Biochemist: How does a small protein grip a surface where greasy side chains lie among charged and polar ones? It has to cover the former without stranding the latter away from water. Here the surface belongs to an IS3 family transposase from Streptomyces, possibly just one domain of it, and the binder is a 65-residue minibinder.

The target sequence is: MTENEPEALVAFIGRQRAEHNVPHRMSCRLLGVSEVWFYEWRRRSAVPTDREVRRVKLEERIRYSFRASGETYGSPRITLDLWEEGWQVSVNTVAEIMAELGLQGRTPRVGGSH

The starting design is: MPLSPEVREQAEAGLRWAERSSGPGAELVRRIGRVLLEHPEEFSPQEARKAVRVQQSLAEIEEAR

Here is the predicted structure of the unmutated complex.
């Protein structure tokens, strides 16, 4: 757990009340964060975070570019398309996502992935 | 309210653990221990035990790494 990870801290605070009966106000006081900050982030945790939304959108863009290419683009070409759209991602990151999504730029050996 | 001897010992143990540890969890354990020992009057007995519980939870997470 790090102070750079709001979700981890929010989850930790929640666990202290759930498992040890420590009120959220007390955990916030002890950890040096505001209750307003905690409740705002907890509310946002019930909605996907900006990072989660960005990741889902990135995956959608990669799938779209791959299918629009007739399933022939590899990660370098898809990354160029993403850069033109303003994304800040590396070719290696795109390649990793393509592998996780089961996208391979070749004639059809596409397995269904769900 | 003054800290019970049990809570005081636990807060001090947390500070000793933090001396041999590093990272954000150790900093938080140290901060909590200092608040308990320097400002015990700001805690009811129940609140002080809960503060030590939070301190211990942080240490447990760091030890599991």

Structural biologist: Every structure and binding effect I describe comes from prediction, not measurement. The site is mostly helical. The binder's third helix lies against the target's Phe12, His20, Val22, Met26 and Leu30, while its second helix meets the target's Thr2, Leu30 and Leu31. Each round mutates the current lead, initially the starting design, and is compared with it.

Biochemist: How does S57L affect the thermodynamic favourability of binding?

Structural biologist: It is predicted to go down sharply. The binder's Ser57, in the third helix, sits against target Phe12 and hydrogen-bonds to target Gln16. Leucine is larger and has no hydroxyl, so it may crowd the spot while giving up that bond. The variant has no reliable bound arrangement to inspect, and serine stays.

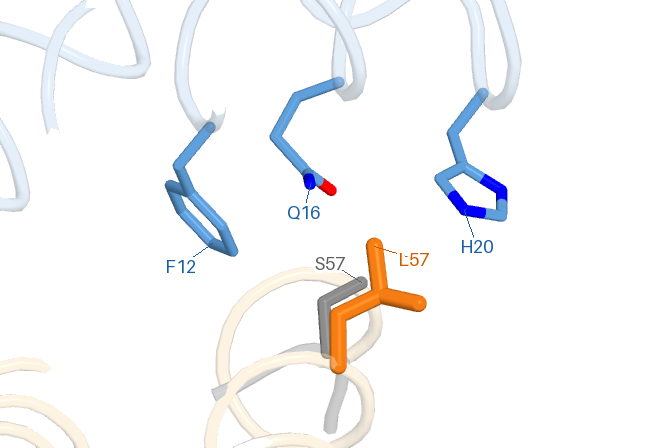
S57L near target Phe12, Gln16 and His20, with the variant laid onto the earlier pose, the old side chain gray, the new one orange and target residues blue. Each close-up shows one of several predicted models, with close polar atoms joined by dashes; the text counts only contacts that most of the models share.

Biochemist: Is L28M/E42Y neutral as far as binding goes?

Structural biologist: No, it's predicted to be very detrimental. In the current lead, Leu28 of the second helix touches target Leu31, and loop residue Glu42 hydrogen-bonds through its backbone to target Arg29. The double mutant can't be placed on the target with any certainty, so I can't assign blame to either mutation. Neither is kept.

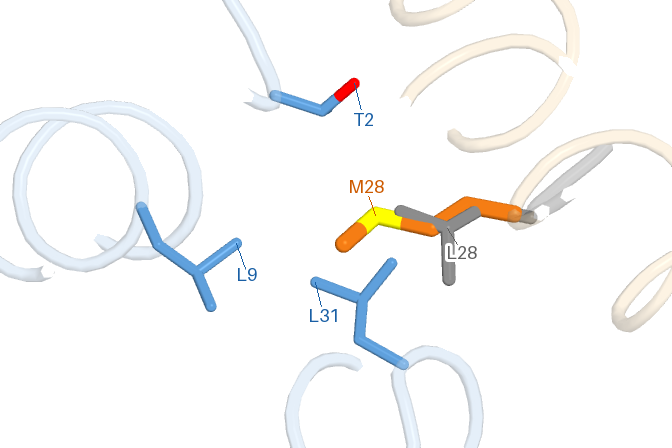
L28M with target Thr2, Leu9 and Leu31.

Biochemist: What is the impact of S21R on binding strength?

Structural biologist: Predicted strength increases, and this variant becomes the current lead. The contacts don't explain why. Neither serine nor arginine at this binder loop position touches the target consistently, and the binder's Glu42 and Phe43 actually lose their contacts with target Arg29.

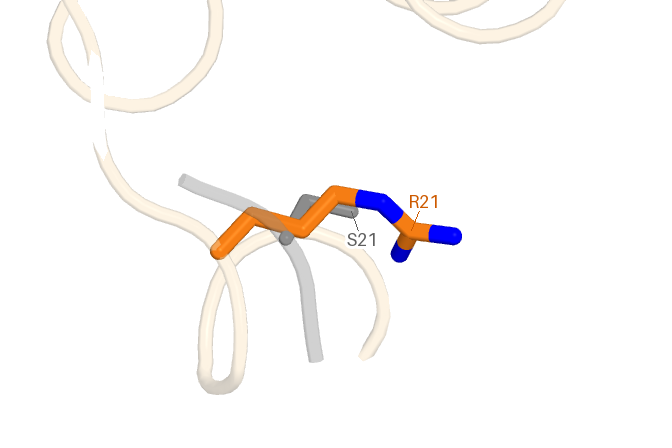
S21R, with no target residue close enough to be drawn.

Biochemist: How would R53S change the binder's engagement with the target?

Structural biologist: It is expected to weaken engagement. Arg53, in the binder's third helix, rests against target His20, which the short serine hardly reaches. The hydrogen bond from binder Ser57 to target Gln16 also disappears, so arginine may help hold this stretch in position. Arg53 is retained.

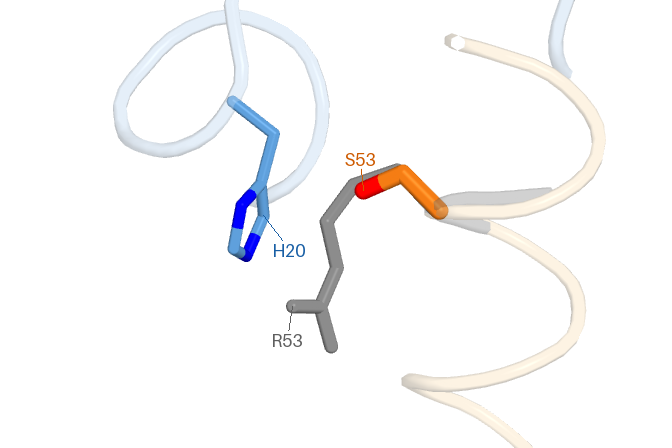
R53S beside target His20.

Biochemist: Suppose I32M is introduced. Is binding predicted to drop?

Structural biologist: Yes, it's predicted to drop steeply. The binder's Ile32, in the second helix, leans on target Leu30, and with methionine no dependable complex emerges. Both side chains are hydrophobic, which suggests that isoleucine's compact, branched shape matters here. The current lead stands.

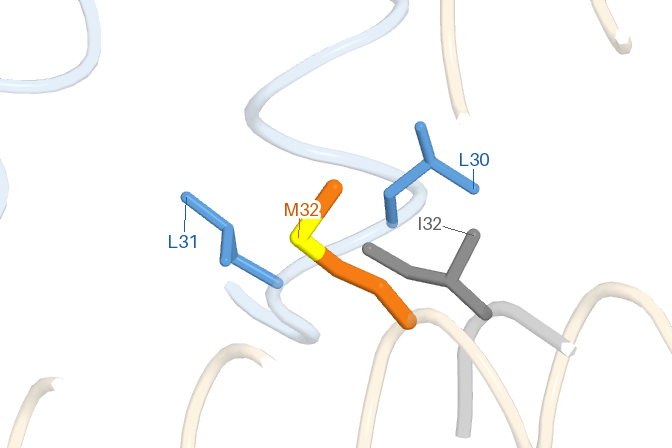
I32M with target Leu30 and Leu31.

Biochemist: What does V35W do to the favourability of binding?

Structural biologist: The computed favourability goes up. Val35, in the binder's second helix, makes no lasting target contact, whereas tryptophan reaches target Arg29 and Leu30. Its broad ring plausibly covers the leucine and the arginine's hydrocarbon stem.

Elsewhere, binder Arg31 gains a hydrogen bond to the backbone of target Leu31, and target Arg29 gains a salt bridge with binder Glu47 and recovers its bond to the backbone of binder Glu42. The binder's Phe43 and Lys50 give up some packing, so the benefit may reflect a wider readjustment. Trp35 joins Arg21 in the current lead.

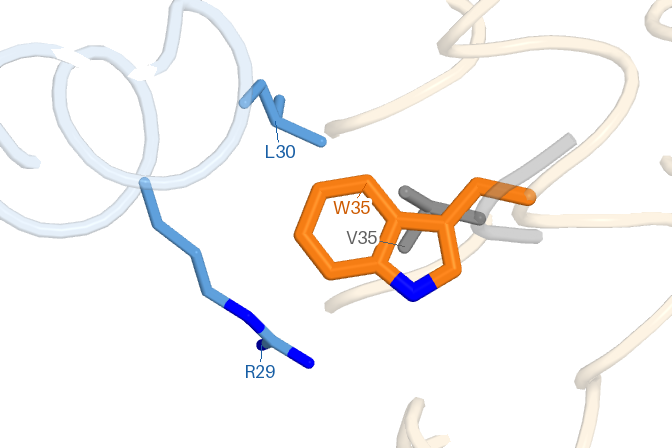
V35W with target Arg29 and Leu30.

Biochemist: Is M1P/W35R a neutral change for binding?

Structural biologist: Yes, roughly neutral in the prediction. Binder position 1 has no persistent target contact either way. Arg35 trades the ring's packing for a hydrogen bond to the backbone of target Arg29, but brings like charges together. Binder Arg31 loses its bonds to the backbone of target Leu30 and Leu31, while binder Arg65 picks up target Met1. Gains and losses may cancel, and the pair isn't carried forward.

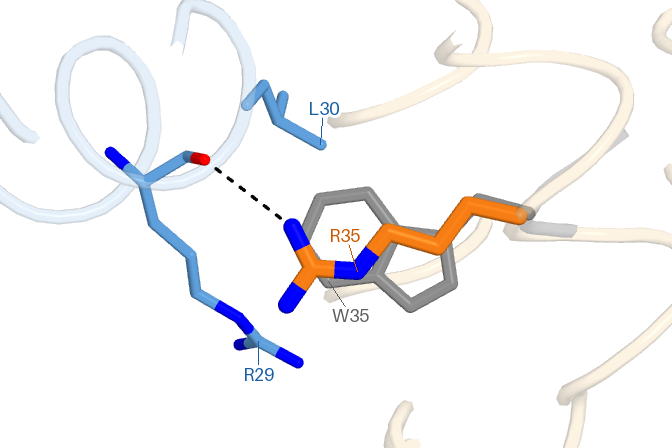
W35R with target Arg29 and Leu30.

Biochemist: Tell me the impact of K50L/I61E on binding strength.

Structural biologist: Modelled binding strength increases. Both positions are in the binder's third helix. Lys50 hydrogen-bonds to the backbone of target Asn21 and touches target Val22 and Pro23; leucine instead settles against target Val22 and Met26, a good hydrophobic match. Glu61 keeps isoleucine's contact with target Phe12 and adds a salt bridge to target Arg15. Either could help, and this round doesn't separate them. Both enter the current lead.

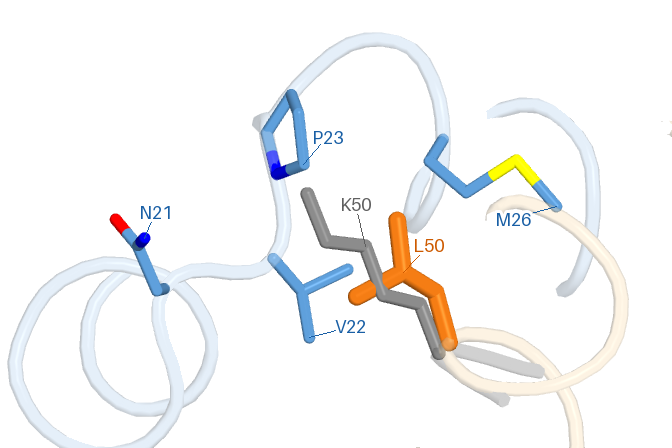
K50L with target Asn21, Val22, Pro23 and Met26.

Biochemist: How would R53M alter engagement?

Structural biologist: It weakens predicted engagement. Methionine still lies against target His20, as arginine does, so the contacts leave the loss unexplained. Taken with the serine result, it hints that arginine's charge or full length matters. The binder keeps Arg53.

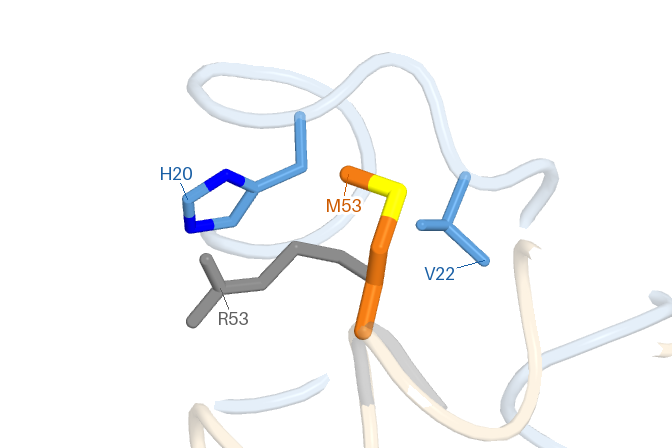
R53M with target His20 and Val22.

Biochemist: Assume W35D/V54T is introduced. Should we expect binding to drop?

Structural biologist: Yes, a drop is predicted. Aspartate at binder position 35 loses tryptophan's hold on target Arg29 and Leu30. Val54, in the binder's third helix, nestles among target Phe12, Val22 and Leu30; threonine loses Val22 and brings a hydroxyl into nonpolar surroundings. Either mutation could be responsible, and both are set aside.

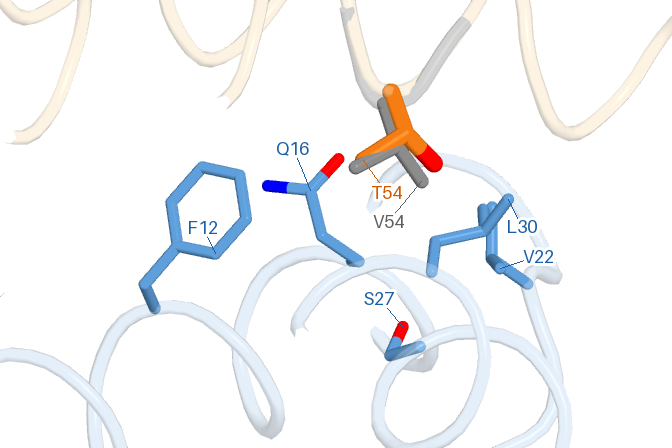
V54T with target Phe12, Gln16, Val22, Ser27 and Leu30.

Biochemist: How is the favourability of binding affected by L28E?

Structural biologist: It is computed to be essentially unaffected. Glutamate touches target Leu31 just as the binder's leucine does. Perhaps its methylene groups supply the contact while its carboxylate stays in water. With no clear gain, Leu28 remains.

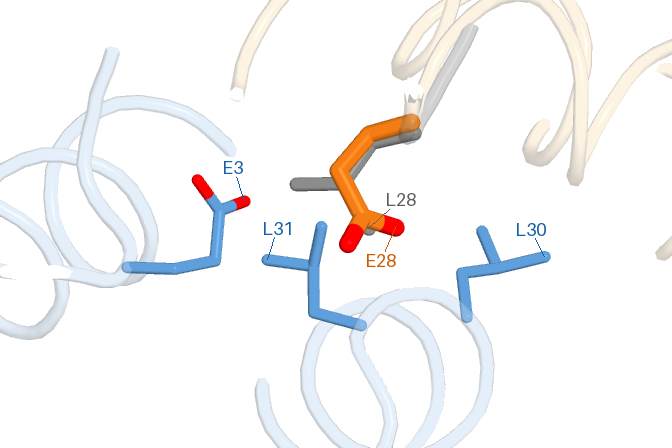
L28E with target Glu3, Leu30 and Leu31.

Biochemist: Is L28I/F43H neutral for binding?

Structural biologist: No, the prediction is strongly detrimental. In the current lead, Leu28 meets target Leu31 and loop residue Phe43 lies against target Met26 and Arg29. The variant yields no trustworthy placement. Histidine is more polar than phenylalanine, and isoleucine branches closer to the helix backbone. The tolerance of glutamate at binder position 28 makes me suspect F43H, but neither mutation appears alone. Both are dropped.

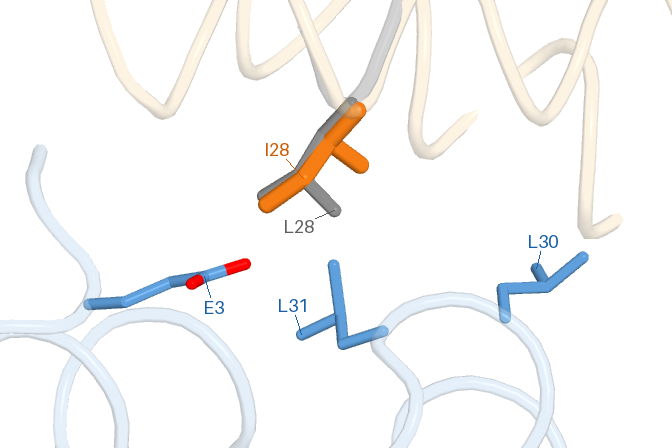
L28I near target Glu3, Leu30 and Leu31, with the variant laid onto the earlier pose.

Biochemist: What impact does P24A have on binding strength?

Structural biologist: Predicted strength is about the same. Pro24, at the start of the binder's second helix, touches target Thr2, and alanine touches target Glu3 instead. This contact near the end of the target chain seems undemanding. The current lead keeps proline.

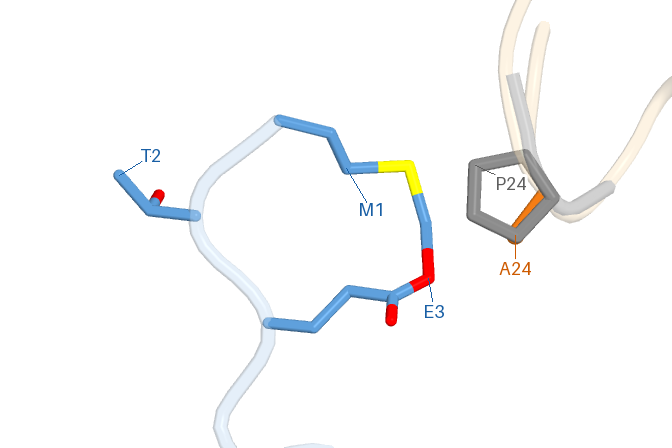
P24A with target Met1, Thr2 and Glu3.

Biochemist: How would E47D change engagement with the target?

Structural biologist: It leaves modelled engagement largely unchanged. Glu47, in the binder's third helix, contacts target Met26 and forms a salt bridge with target Arg29. Aspartate does both despite being a methylene shorter, so the exact reach appears negotiable. Glu47 stays.

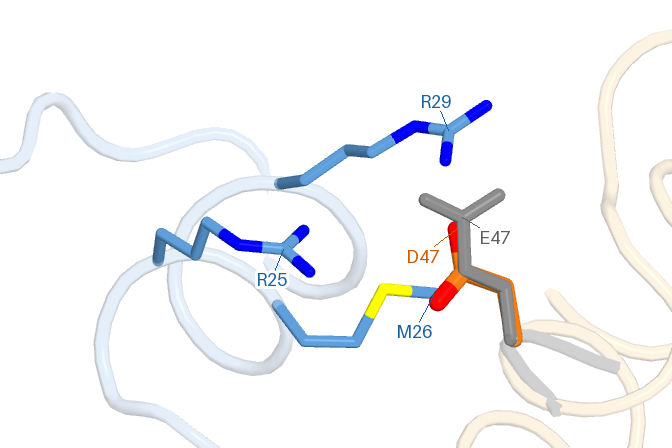
E47D with target Arg25, Met26 and Arg29.

Biochemist: If S57F is introduced, is binding predicted to drop?

Structural biologist: Yes, it's predicted to fall a long way. Phenylalanine contacts target Ala8, Leu9 and Phe12, but serine's hydrogen bond to target Gln16 is gone and the binder shifts. Its Gln46 and Leu50 find new contacts, while its Ile32, Glu42 and Phe43 lose theirs with target Leu30, Arg29 and Met26, respectively. Together with S57L, this suggests that a bulky hydrophobic group here disturbs the seating of the whole binder. Serine is kept.

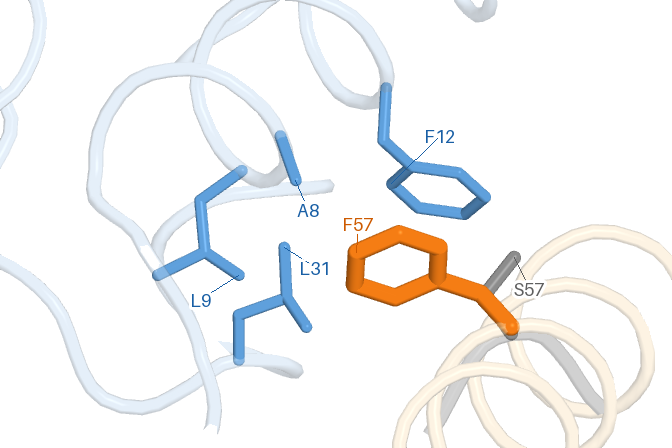
S57F near target Ala8, Leu9, Phe12 and Leu31, with the old binder laid onto the new pose.

Biochemist: What happens to the thermodynamic favourability of binding with E47M?

Structural biologist: It goes down in the prediction. Methionine preserves the contact with target Met26 but can't form the salt bridge to target Arg29, and the binder's Glu42 and Phe43 lose that arginine too. Since aspartate is tolerated, the negative charge is probably what counts. The mutation isn't adopted.

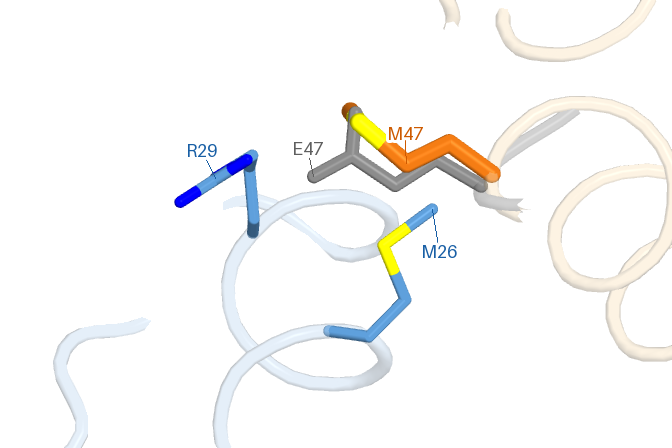
E47M with target Met26 and Arg29.

Biochemist: Is W35E/L50W neutral as far as binding goes?

Structural biologist: Yes, it's predicted to be about neutral. Glutamate at binder position 35 makes no stable contact, giving up target Arg29 and Leu30. Tryptophan at binder position 50 keeps leucine's contacts with target Val22 and Met26, adds target Pro23 and hydrogen-bonds to the backbone of target Asn21. Binder Arg53 also reaches target Val22. One mutation may offset the other, though the pair can't establish that. The current lead is unchanged.

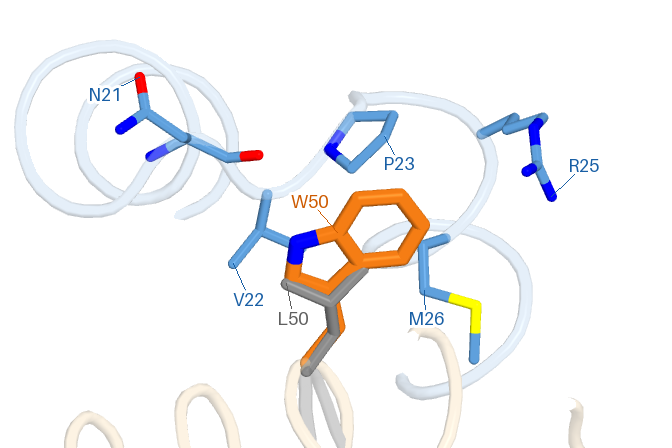
L50W with target Asn21, Val22, Pro23, Arg25 and Met26.

Biochemist: Which design ranks best overall?

Structural biologist: The one carrying S21R/V35W/K50L/I61E. Its predicted binding is far better than the starting design's, and its interface is modelled with confidence.

Its sequence is: MPLSPEVREQAEAGLRWAERRSGPGAELVRRIGRWLLEHPEEFSPQEARLAVRVQQSLAEEEEAR

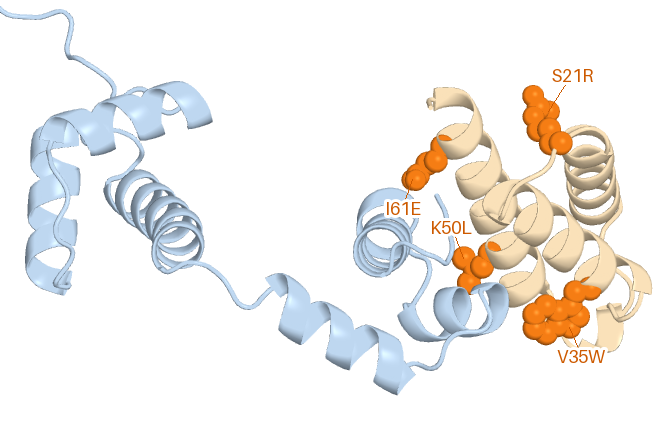
The whole final complex, with the target pale blue, the binder pale orange and the side chains changed by S21R/V35W/K50L/I61E as orange spheres.

Biochemist: So what does this target want from a binder?

Structural biologist: The predictions favour a hydrophobic centre bordered by matched polar groups. The binder's Ile32, Ala51, Val54 and Leu58 cover the patch formed by target Phe12, Val22, Leu30 and Leu31, with binder Phe43 and Leu50 against target Met26. At binder position 35, tryptophan beats valine, though arginine appears workable.

Around that centre, they favour an acid at binder position 47 for target Arg29, arginine at 53 beside target His20, and a small hydrogen-bonding serine at 57 for target Gln16. Binder Glu61 complements target Arg15, but its benefit is seen only together with Leu50. Binder Arg21 helps for no evident reason, and binder positions 24 and 28 accept alanine and glutamate, respectively.

In the binder, the predictions argue against hydrophobic bulk at 57, methionine at 32, and removing the charge at 47 or 53. They also disfavour L28M/E42Y, L28I/F43H and W35D/V54T, although these are judged only as pairs.